# Fitting a minibinder to a lipoprotein-sorting protein

A site that mixes charged and aromatic side chains poses a double problem: a binder must cover the oily surfaces without stranding nearby charges away from water. Such a site lay on this target, an outer membrane lipoprotein-sorting protein from Cyclobacteriaceae. All structures and binding effects below, however plausible, were computed and not measured.

Target sequence: MKLSAFFSILLLMISSCASDKFSMELTGQELIEKSIDYHDPNGNWNSLKATFVLEDSLPAPRSSRSYSFSLDNSQSIMSYKIDGTSYVVHHDSLQVQMGDITLDRALRSRNYYTFLWGLPMKLQDSGTTIETLATMEELDGKDYHVVRVPYEKDVWYFYLEPETYRMAAYKFYQDEPNQKGEIIYLKGMAEFEGMKIPANRSWYRTEKPEFLGTDKLIRVEPLRN

Starting binder, 63 residues: MDLDDFDSDELYYLQRQLFDYLMQFPNKEEVEEALGPEEFEELKEIYDKLFKKMGGFGLFYIF

Co-folded model of the target and the binder:
């Protein structure tokens, strides 16, 4: 092997490895902040007053459902309505308007909807641990920044577009060592008061590619209560 | 049933089996019709305990 040819091959190998590592110049916290700037550039989440109108699309034989929830984040109020059930949660208090629901289920519903539909802004909540070292990972032939966010019961991974920092997917593991959990692909976009809200959210298992359903945001409208 | 006696792998497996069972029905009303009201309430209690202990957002909308 000629000396000049050896240096050329070595340079190509070094450049390739260095290129992959150099793409990781931002911390997980900085990446999440940029994603928040993309999704909520006006900082409107903490004072949001809106109704989210939703429809799910589930694998047969499950029937699709139409439902809605409303948020008044300045007062920590969430209301929920599906079929003959409606209720309001204010902080940790429950008011059932129609049907039956326990306090425990109502609080879990409030936490579920405020968290998922408040991402990535909810990652700024007190007590959230955002791992400093971010990685790059390929999904469907495209590279993403990946930020690990461990919670007490599960570990979340957020997939951010390299140039816009748009949230394209999130994944959580209930059993991280065995990679057991769910991945959610985010497509479409609704806009409300400058917020950019991914509208179609398709759920799959991580350990086995099994489709679990799609939540569709039909519209967001100003709160009227 | 006392879920504190199960490890995380057993709880995950149980949560998956319960989810797969529930997904065979068009809605919760069909589940109640199949089980009867007493067994349906027992199933809801087990589901609630599993969710509280393990988390998991994909199972929330079943009930």
């Amino acid at each position: 092997m000629k000396l000049s040819a050896f240096f050329s091959i070595l340079l190509l190998m070094i450049s390739s490895c260095a290129s992959d590592k150099f793409s990781m110049e931002l911390t997980g916290q900085e990446l999440i902040e940029k994603s928040i700037d993309y999704h909520d550039p006006n900082g409107n989440w903490n004072s949001l007053k809106a109704t989210f109108v939703l429809e799910d699309s589930l694998p047969a034989p499950r029937s699709s459902r139409s439902y809605s929830f409303s948020l008044d984040n300045s007062q920590s109020i969430m209301s929920y309505k599906i079929d003959g059930t409606s209720y309001v949660v204010h902080h940790d208090s429950l008011q059932v308007q129609m049907g039956d629901i326990t306090l425990d289920r109502a609080l879990r519903s409030r936490n579920y909807y405020t968290f998922l539909w408040g991402l990535p802004m909810k990652l700024q909540d007190s007590g959230t641990t955002i791992e400093t070292l971010a990685t790059m990972e390929e999904l469907d032939g495209k590279d993403y920044h990946v930020v690990r966010v461990p919670y007490e019961k599960d570990v979340w991974y957020f997939y951010l577009e390299p140039e816009t920092y748009r949230m394209a997917a999130y994944k959580f593991y209930q059993d991280e060592p065995n990679q057991k959990g769910e991945i959610i692909y985010l497509k479409g976009m609704a806009e409300f008061e400058g917020m950019k809200i991914p509208a179609n959210r398709s759920w799959y298992r991580t350990e086995k590619p099994e489709f679990l359903g799609t939540d569709k945001l039909i519209r967001v409208e100003p709160l009227r209560n | 049933m006392d879920l504190d006696d199960f490890d995380s792998d057993e709880l995950y497996y149980l949560q998956r089996q319960l989810f797969d069972y529930l997904m065979q029905f068009p809605n919760k009303e069909e589940v109640e019709e199949a089980l009867g009201p007493e067994e349906f309430e027992e199933l809801k209690e087990i589901y609630d305990k599993l969710f509280k202990k393990m988390g998991g957002f994909g199972l929330f909308y079943i009930f």

Every mutant was built on the best design so far, the baseline, and compared with it.

## Helix 3 and the binder's loops

The first mutant combined Gln24→Lys in helix 1, Asn27→Gly in the following loop and Asp48→Gly in helix 3. It was predicted to bind far more weakly, with no reliable placement on the target. Gln24 and Asn27 had only grazed the target, whereas Asp48 had formed salt bridges with its Arg105 and Arg108. Losing that carboxylate was a plausible cause, though the swaps could not be separated.

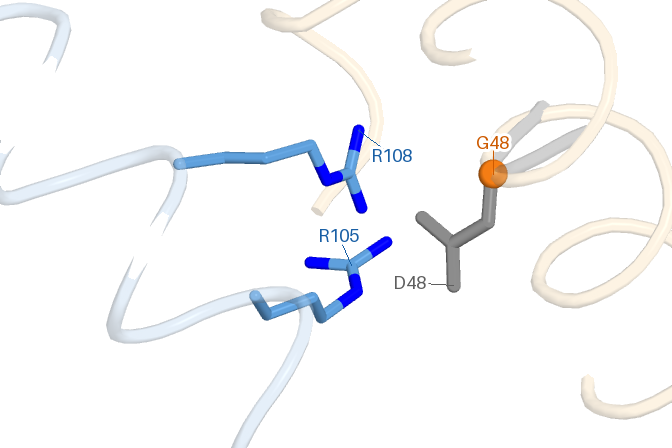
Asp48→Gly, laid onto the earlier pose beside target Arg105 and Arg108, with the old side chain gray, the new one orange and target residues blue. Here and below, any dashes link polar atoms that lie close in one sampled model; only those that persist from model to model count as bonds in the text.

The next mutant carried Asn27→Gly, Tyr47→Met and Phe57→Asp. Predicted affinity was far lower, and the binding mode was uncertain. Tyr47, in helix 3, had made no lasting contact, but Phe57, in the C-terminal loop, had nestled among target Tyr112, Phe115, Leu116, Trp156, Phe172 and Trp203. Burying a charge there would be costly, although the other swaps may have contributed.

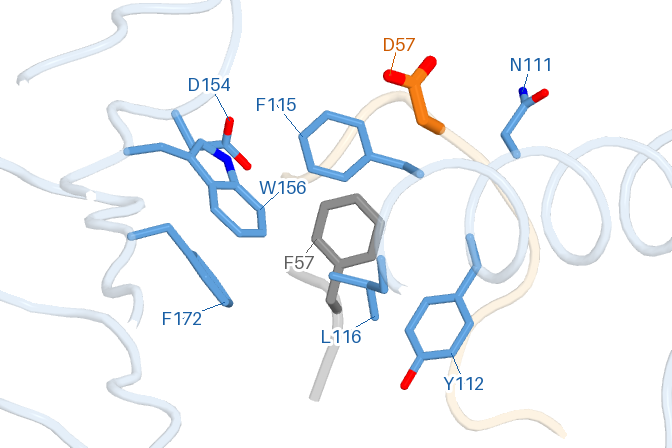
Phe57→Asp, laid onto the earlier pose among target residues including Tyr112, Phe115, Trp156 and Phe172.

Phe25→Tyr, in the loop after helix 1, was predicted to be harmless but no improvement. A backbone hydrogen bond to target Arg62 gave way to glancing contact with Pro61 and Arg62, so the added hydroxyl apparently found little to do. The baseline stood.

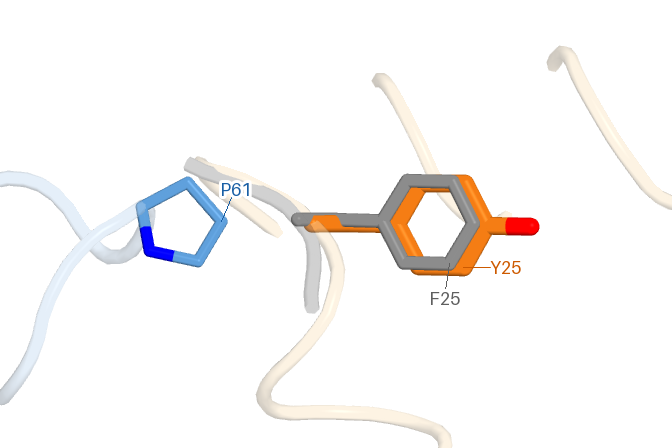
Phe25→Tyr beside target Pro61.

Phe57→Gly, made alone, was predicted to destabilize the complex severely, leaving no dependable pose. Glycine offered the target's aromatic cluster no side chain and probably loosened the loop too. Since this swap introduced no charge, it suggested that the ring itself mattered.

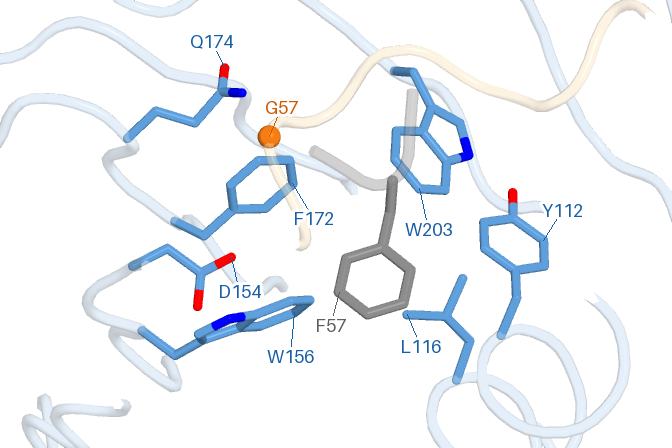
Phe57→Gly, laid onto the earlier pose near target Tyr112, Trp156, Phe172 and Trp203.

## Helix 1 and the C-terminal segment

Tyr13→Asp, in helix 1, was predicted to bind more tightly and became the baseline. The tyrosine had lacked a steady partner, while the aspartate formed a salt bridge with target Lys180. Binder Ser8 also gained a hydrogen bond to target Asp175, although binder Asp20 lost its salt bridge with target Arg205. A small polar residue seemed to suit this charged edge.

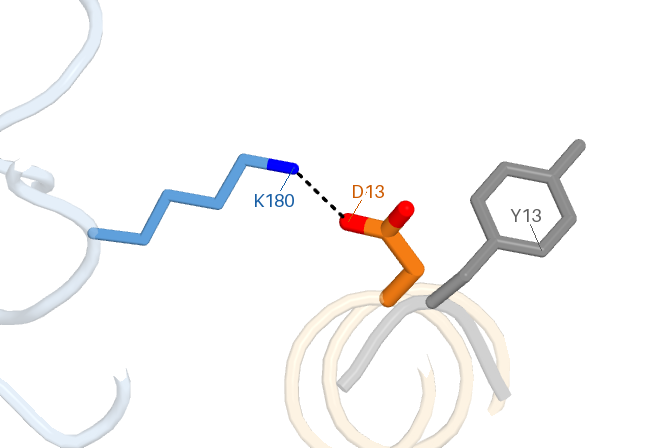
Tyr13→Asp beside target Lys180.

Gly58→Met, in the C-terminal loop, was predicted to be helpful and was also carried forward. Where glycine had made no persistent contact, methionine lay against target Trp203 and Leu212. Its flexible, nonpolar side chain probably covered oily surface that had gone unused.

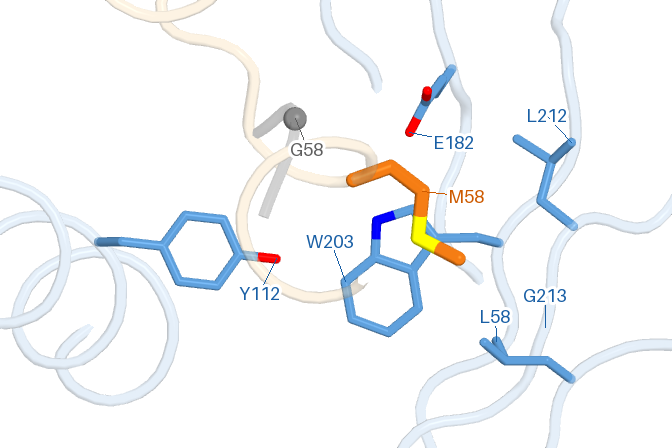
Gly58→Met, with the old binder laid onto the new pose, near target Trp203 and Leu212.

With Asp48→Tyr, predicted affinity was much lower. The tyrosine rested against target Asp104 and Arg105, but the salt bridges to Arg105 and Arg108 disappeared and the binder shifted. A bulky neutral ring appeared to be a poor substitute for a negative charge.

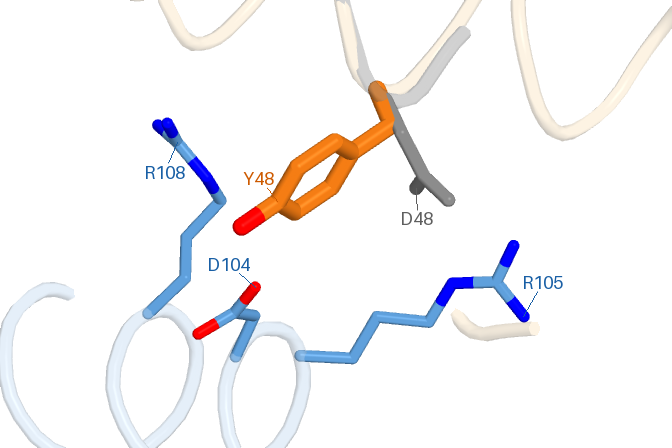
Asp48→Tyr near target Asp104, Arg105 and Arg108.

Asp13→Asn left predicted affinity about the same, and aspartate was retained. The amide only brushed target Lys180, so the salt bridge was apparently dispensable. The earlier gain may have owed more to replacing tyrosine with something small and polar than to the charge.

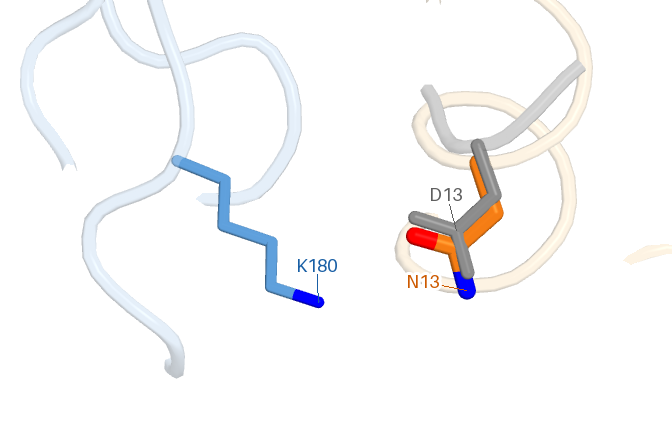
Asp13→Asn beside target Lys180.

Met54→Lys, at the end of helix 3, was predicted to be very harmful, and the binder could not be placed with confidence. Methionine had leaned on target Gln174. Lysine may have brought a charge into a sheltered spot near target Lys153, but without a pose this remained conjecture.

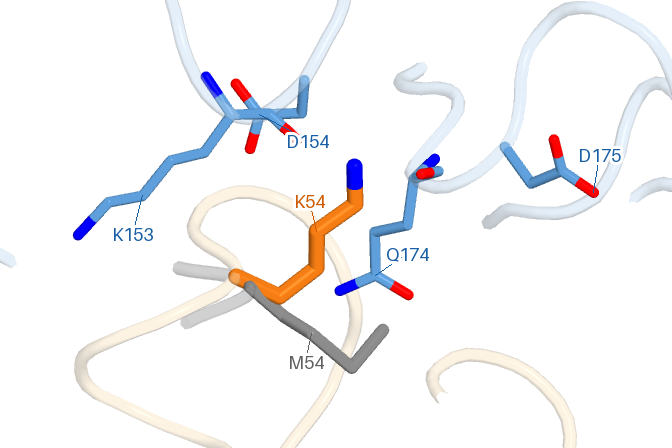
Met54→Lys, laid onto the earlier pose near target Lys153, Asp154, Gln174 and Asp175.

## The loop after helix 1 and its neighbours

Pro26→Val made no appreciable difference to predicted binding and was not kept. Valine preserved the main-chain hydrogen bond with the backbone of target Ser63. Because that contact needed no particular side chain, the proline ring seemed inessential.

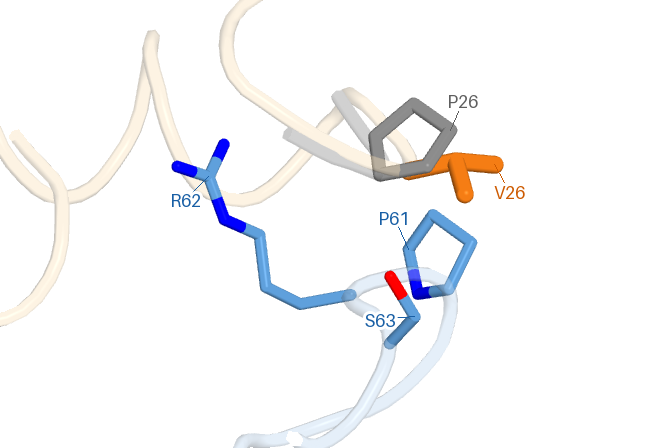
Pro26→Val beside target Pro61, Arg62 and Ser63.

A mutant combining Met23→Pro, Lys52→Trp and Met54→Phe was predicted to bind far more weakly and had no trustworthy pose. Met23 had touched target Leu58, Pro59 and Arg62; Lys52 had made a backbone hydrogen bond to target Lys153; and Met54 had met target Gln174. Proline could have distorted helix 1, or the new rings could have crowded helix 3, but no swap could be singled out.

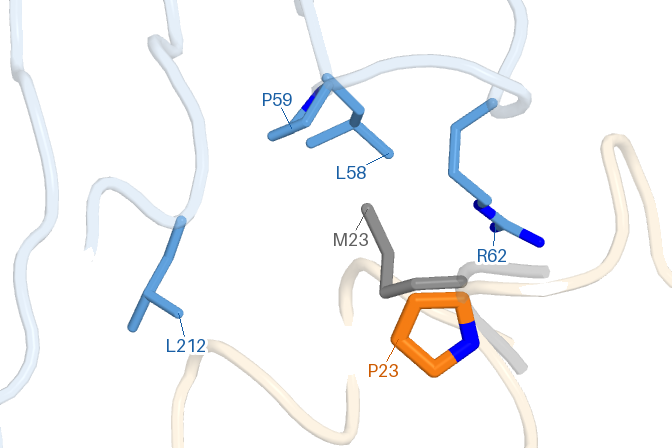
Met23→Pro near target Leu58, Pro59, Arg62 and Leu212.

## The target's arginines and the C-terminal loop

Asp48→Lys was predicted to destabilize the complex greatly. The salt bridges to target Arg105 and Arg108 vanished, and lysine found no stable partner. Attraction had presumably become repulsion.

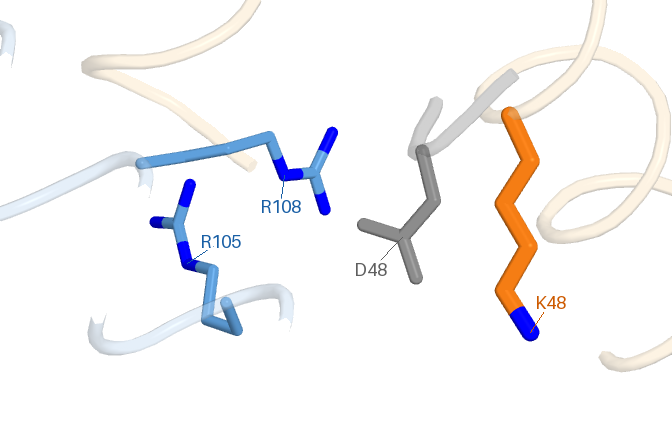
Asp48→Lys near target Arg105 and Arg108.

For Asp48→Leu, predicted affinity was lower, though the loss was smaller than with tyrosine or lysine. Leucine touched target Arg105 but could not form the salt bridges. Every replacement tried here was consistent with a need for the negative charge.

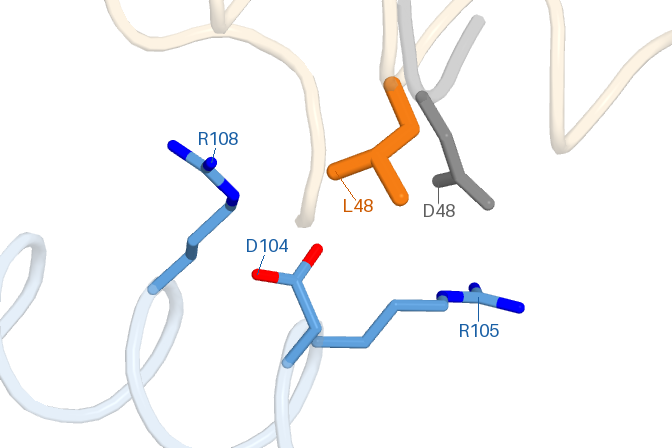
Asp48→Leu near target Asp104, Arg105 and Arg108.

Met58→Arg was predicted to bind more weakly. Arginine still reached target Trp203 and Leu212, and added a hydrogen bond to the Leu212 backbone and a salt bridge with Asp215. However, binder Ser8 lost its hold on target Asp175, and binder Tyr12 lost contact with target Gly181. The new polar bonds may not have repaid the cost of stripping water from a charge beside a nonpolar patch.

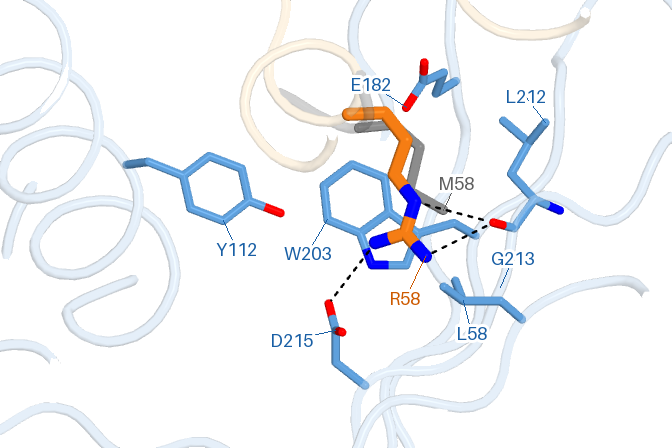
Met58→Arg near target Trp203, Leu212, Gly213 and Asp215.

Lys52→Asp, in helix 3, was predicted to stabilize the complex and became the baseline. The backbone hydrogen bond to target Lys153 survived, and the carboxylate added a salt bridge with target Arg108. One turn from binder Asp48, the reversal probably gave the helix a better match to this positive surface.

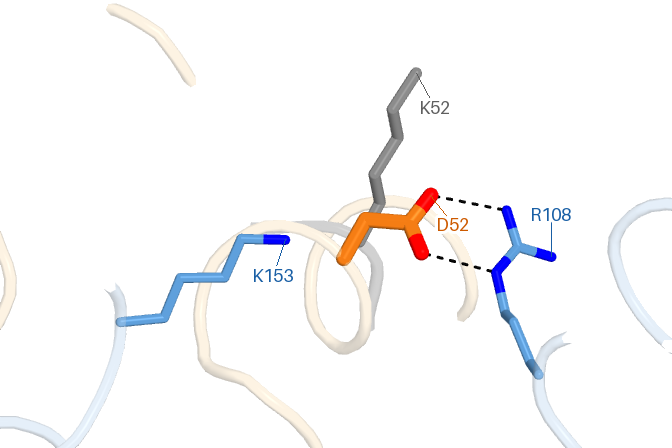
Lys52→Asp near target Arg108 and Lys153.

The mutant with Met54→Ile, Phe60→Glu and Tyr61→Lys was predicted to bind more tightly, and all three swaps were kept. Ile54 retained contact with target Gln174 and added a backbone hydrogen bond to it. In the loop, Phe60 had lain against target Arg108, Ser109 and Tyr112, whereas Glu60 made a backbone hydrogen bond to target Arg65. Tyr61 had contacted target Arg105, Arg108 and Ser109; Lys61 instead formed salt bridges with target Asp56 and Asp215 and a hydrogen bond to Tyr67, despite the like charge of nearby Arg65. The loop seemed to have rearranged, and the gain could be assigned only to the set.

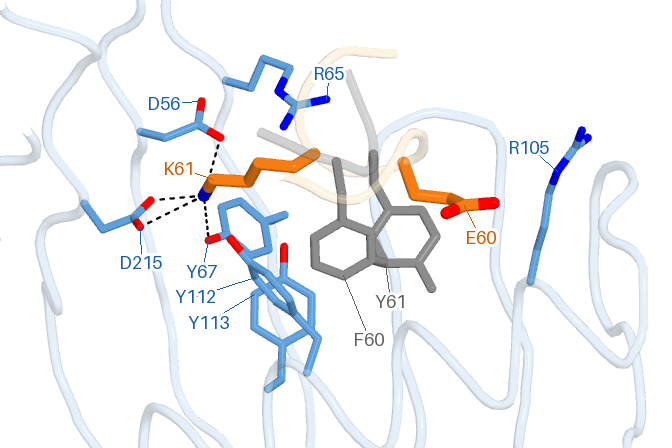
Tyr61→Lys and Phe60→Glu among target residues including Asp56, Arg65, Tyr67 and Asp215.

## The whole interface

This last mutant was the best overall, predicted to bind far more tightly than the starting design and in a confidently modelled pose. It carried Tyr13→Asp, Lys52→Asp, Met54→Ile, Gly58→Met, Phe60→Glu and Tyr61→Lys.

Final binder: MDLDDFDSDELYDLQRQLFDYLMQFPNKEEVEEALGPEEFEELKEIYDKLFDKIGGFMLEKIF

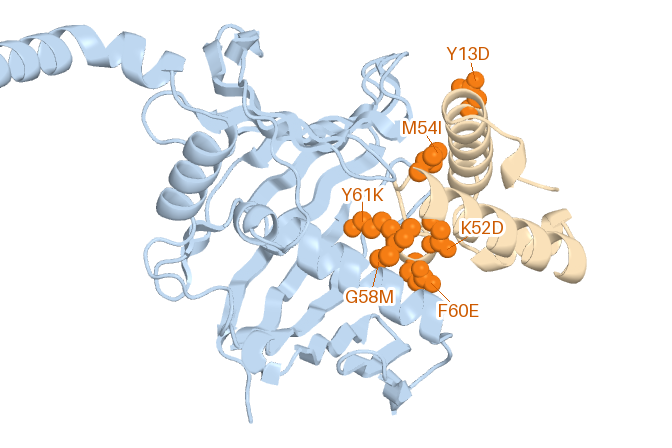
The final complex, with the target pale blue, the binder pale orange and side chains differing from the start as orange spheres.

The predictions favored acidic side chains at binder positions 48 and 52, facing the target's Arg105 and Arg108 patch. They also favored nonpolar bulk at 57 and 58. In the final model, Phe57 lay against target Glu182, Trp203 and Leu212, while Met58 had moved to target Ser109, Tyr112 and Tyr113. Position 13 did best with a small polar residue near target Lys180. Isoleucine at 54, glutamate at 60 and lysine at 61 were supported only as a group, and positions 25 and 26 tolerated the swaps tried.

The predictions argued against removing or reversing the charge at 48, stripping the ring from 57, and placing a positive charge at 54 or 58. An added salt bridge appeared worthwhile only where the surrounding surface also suited a charge.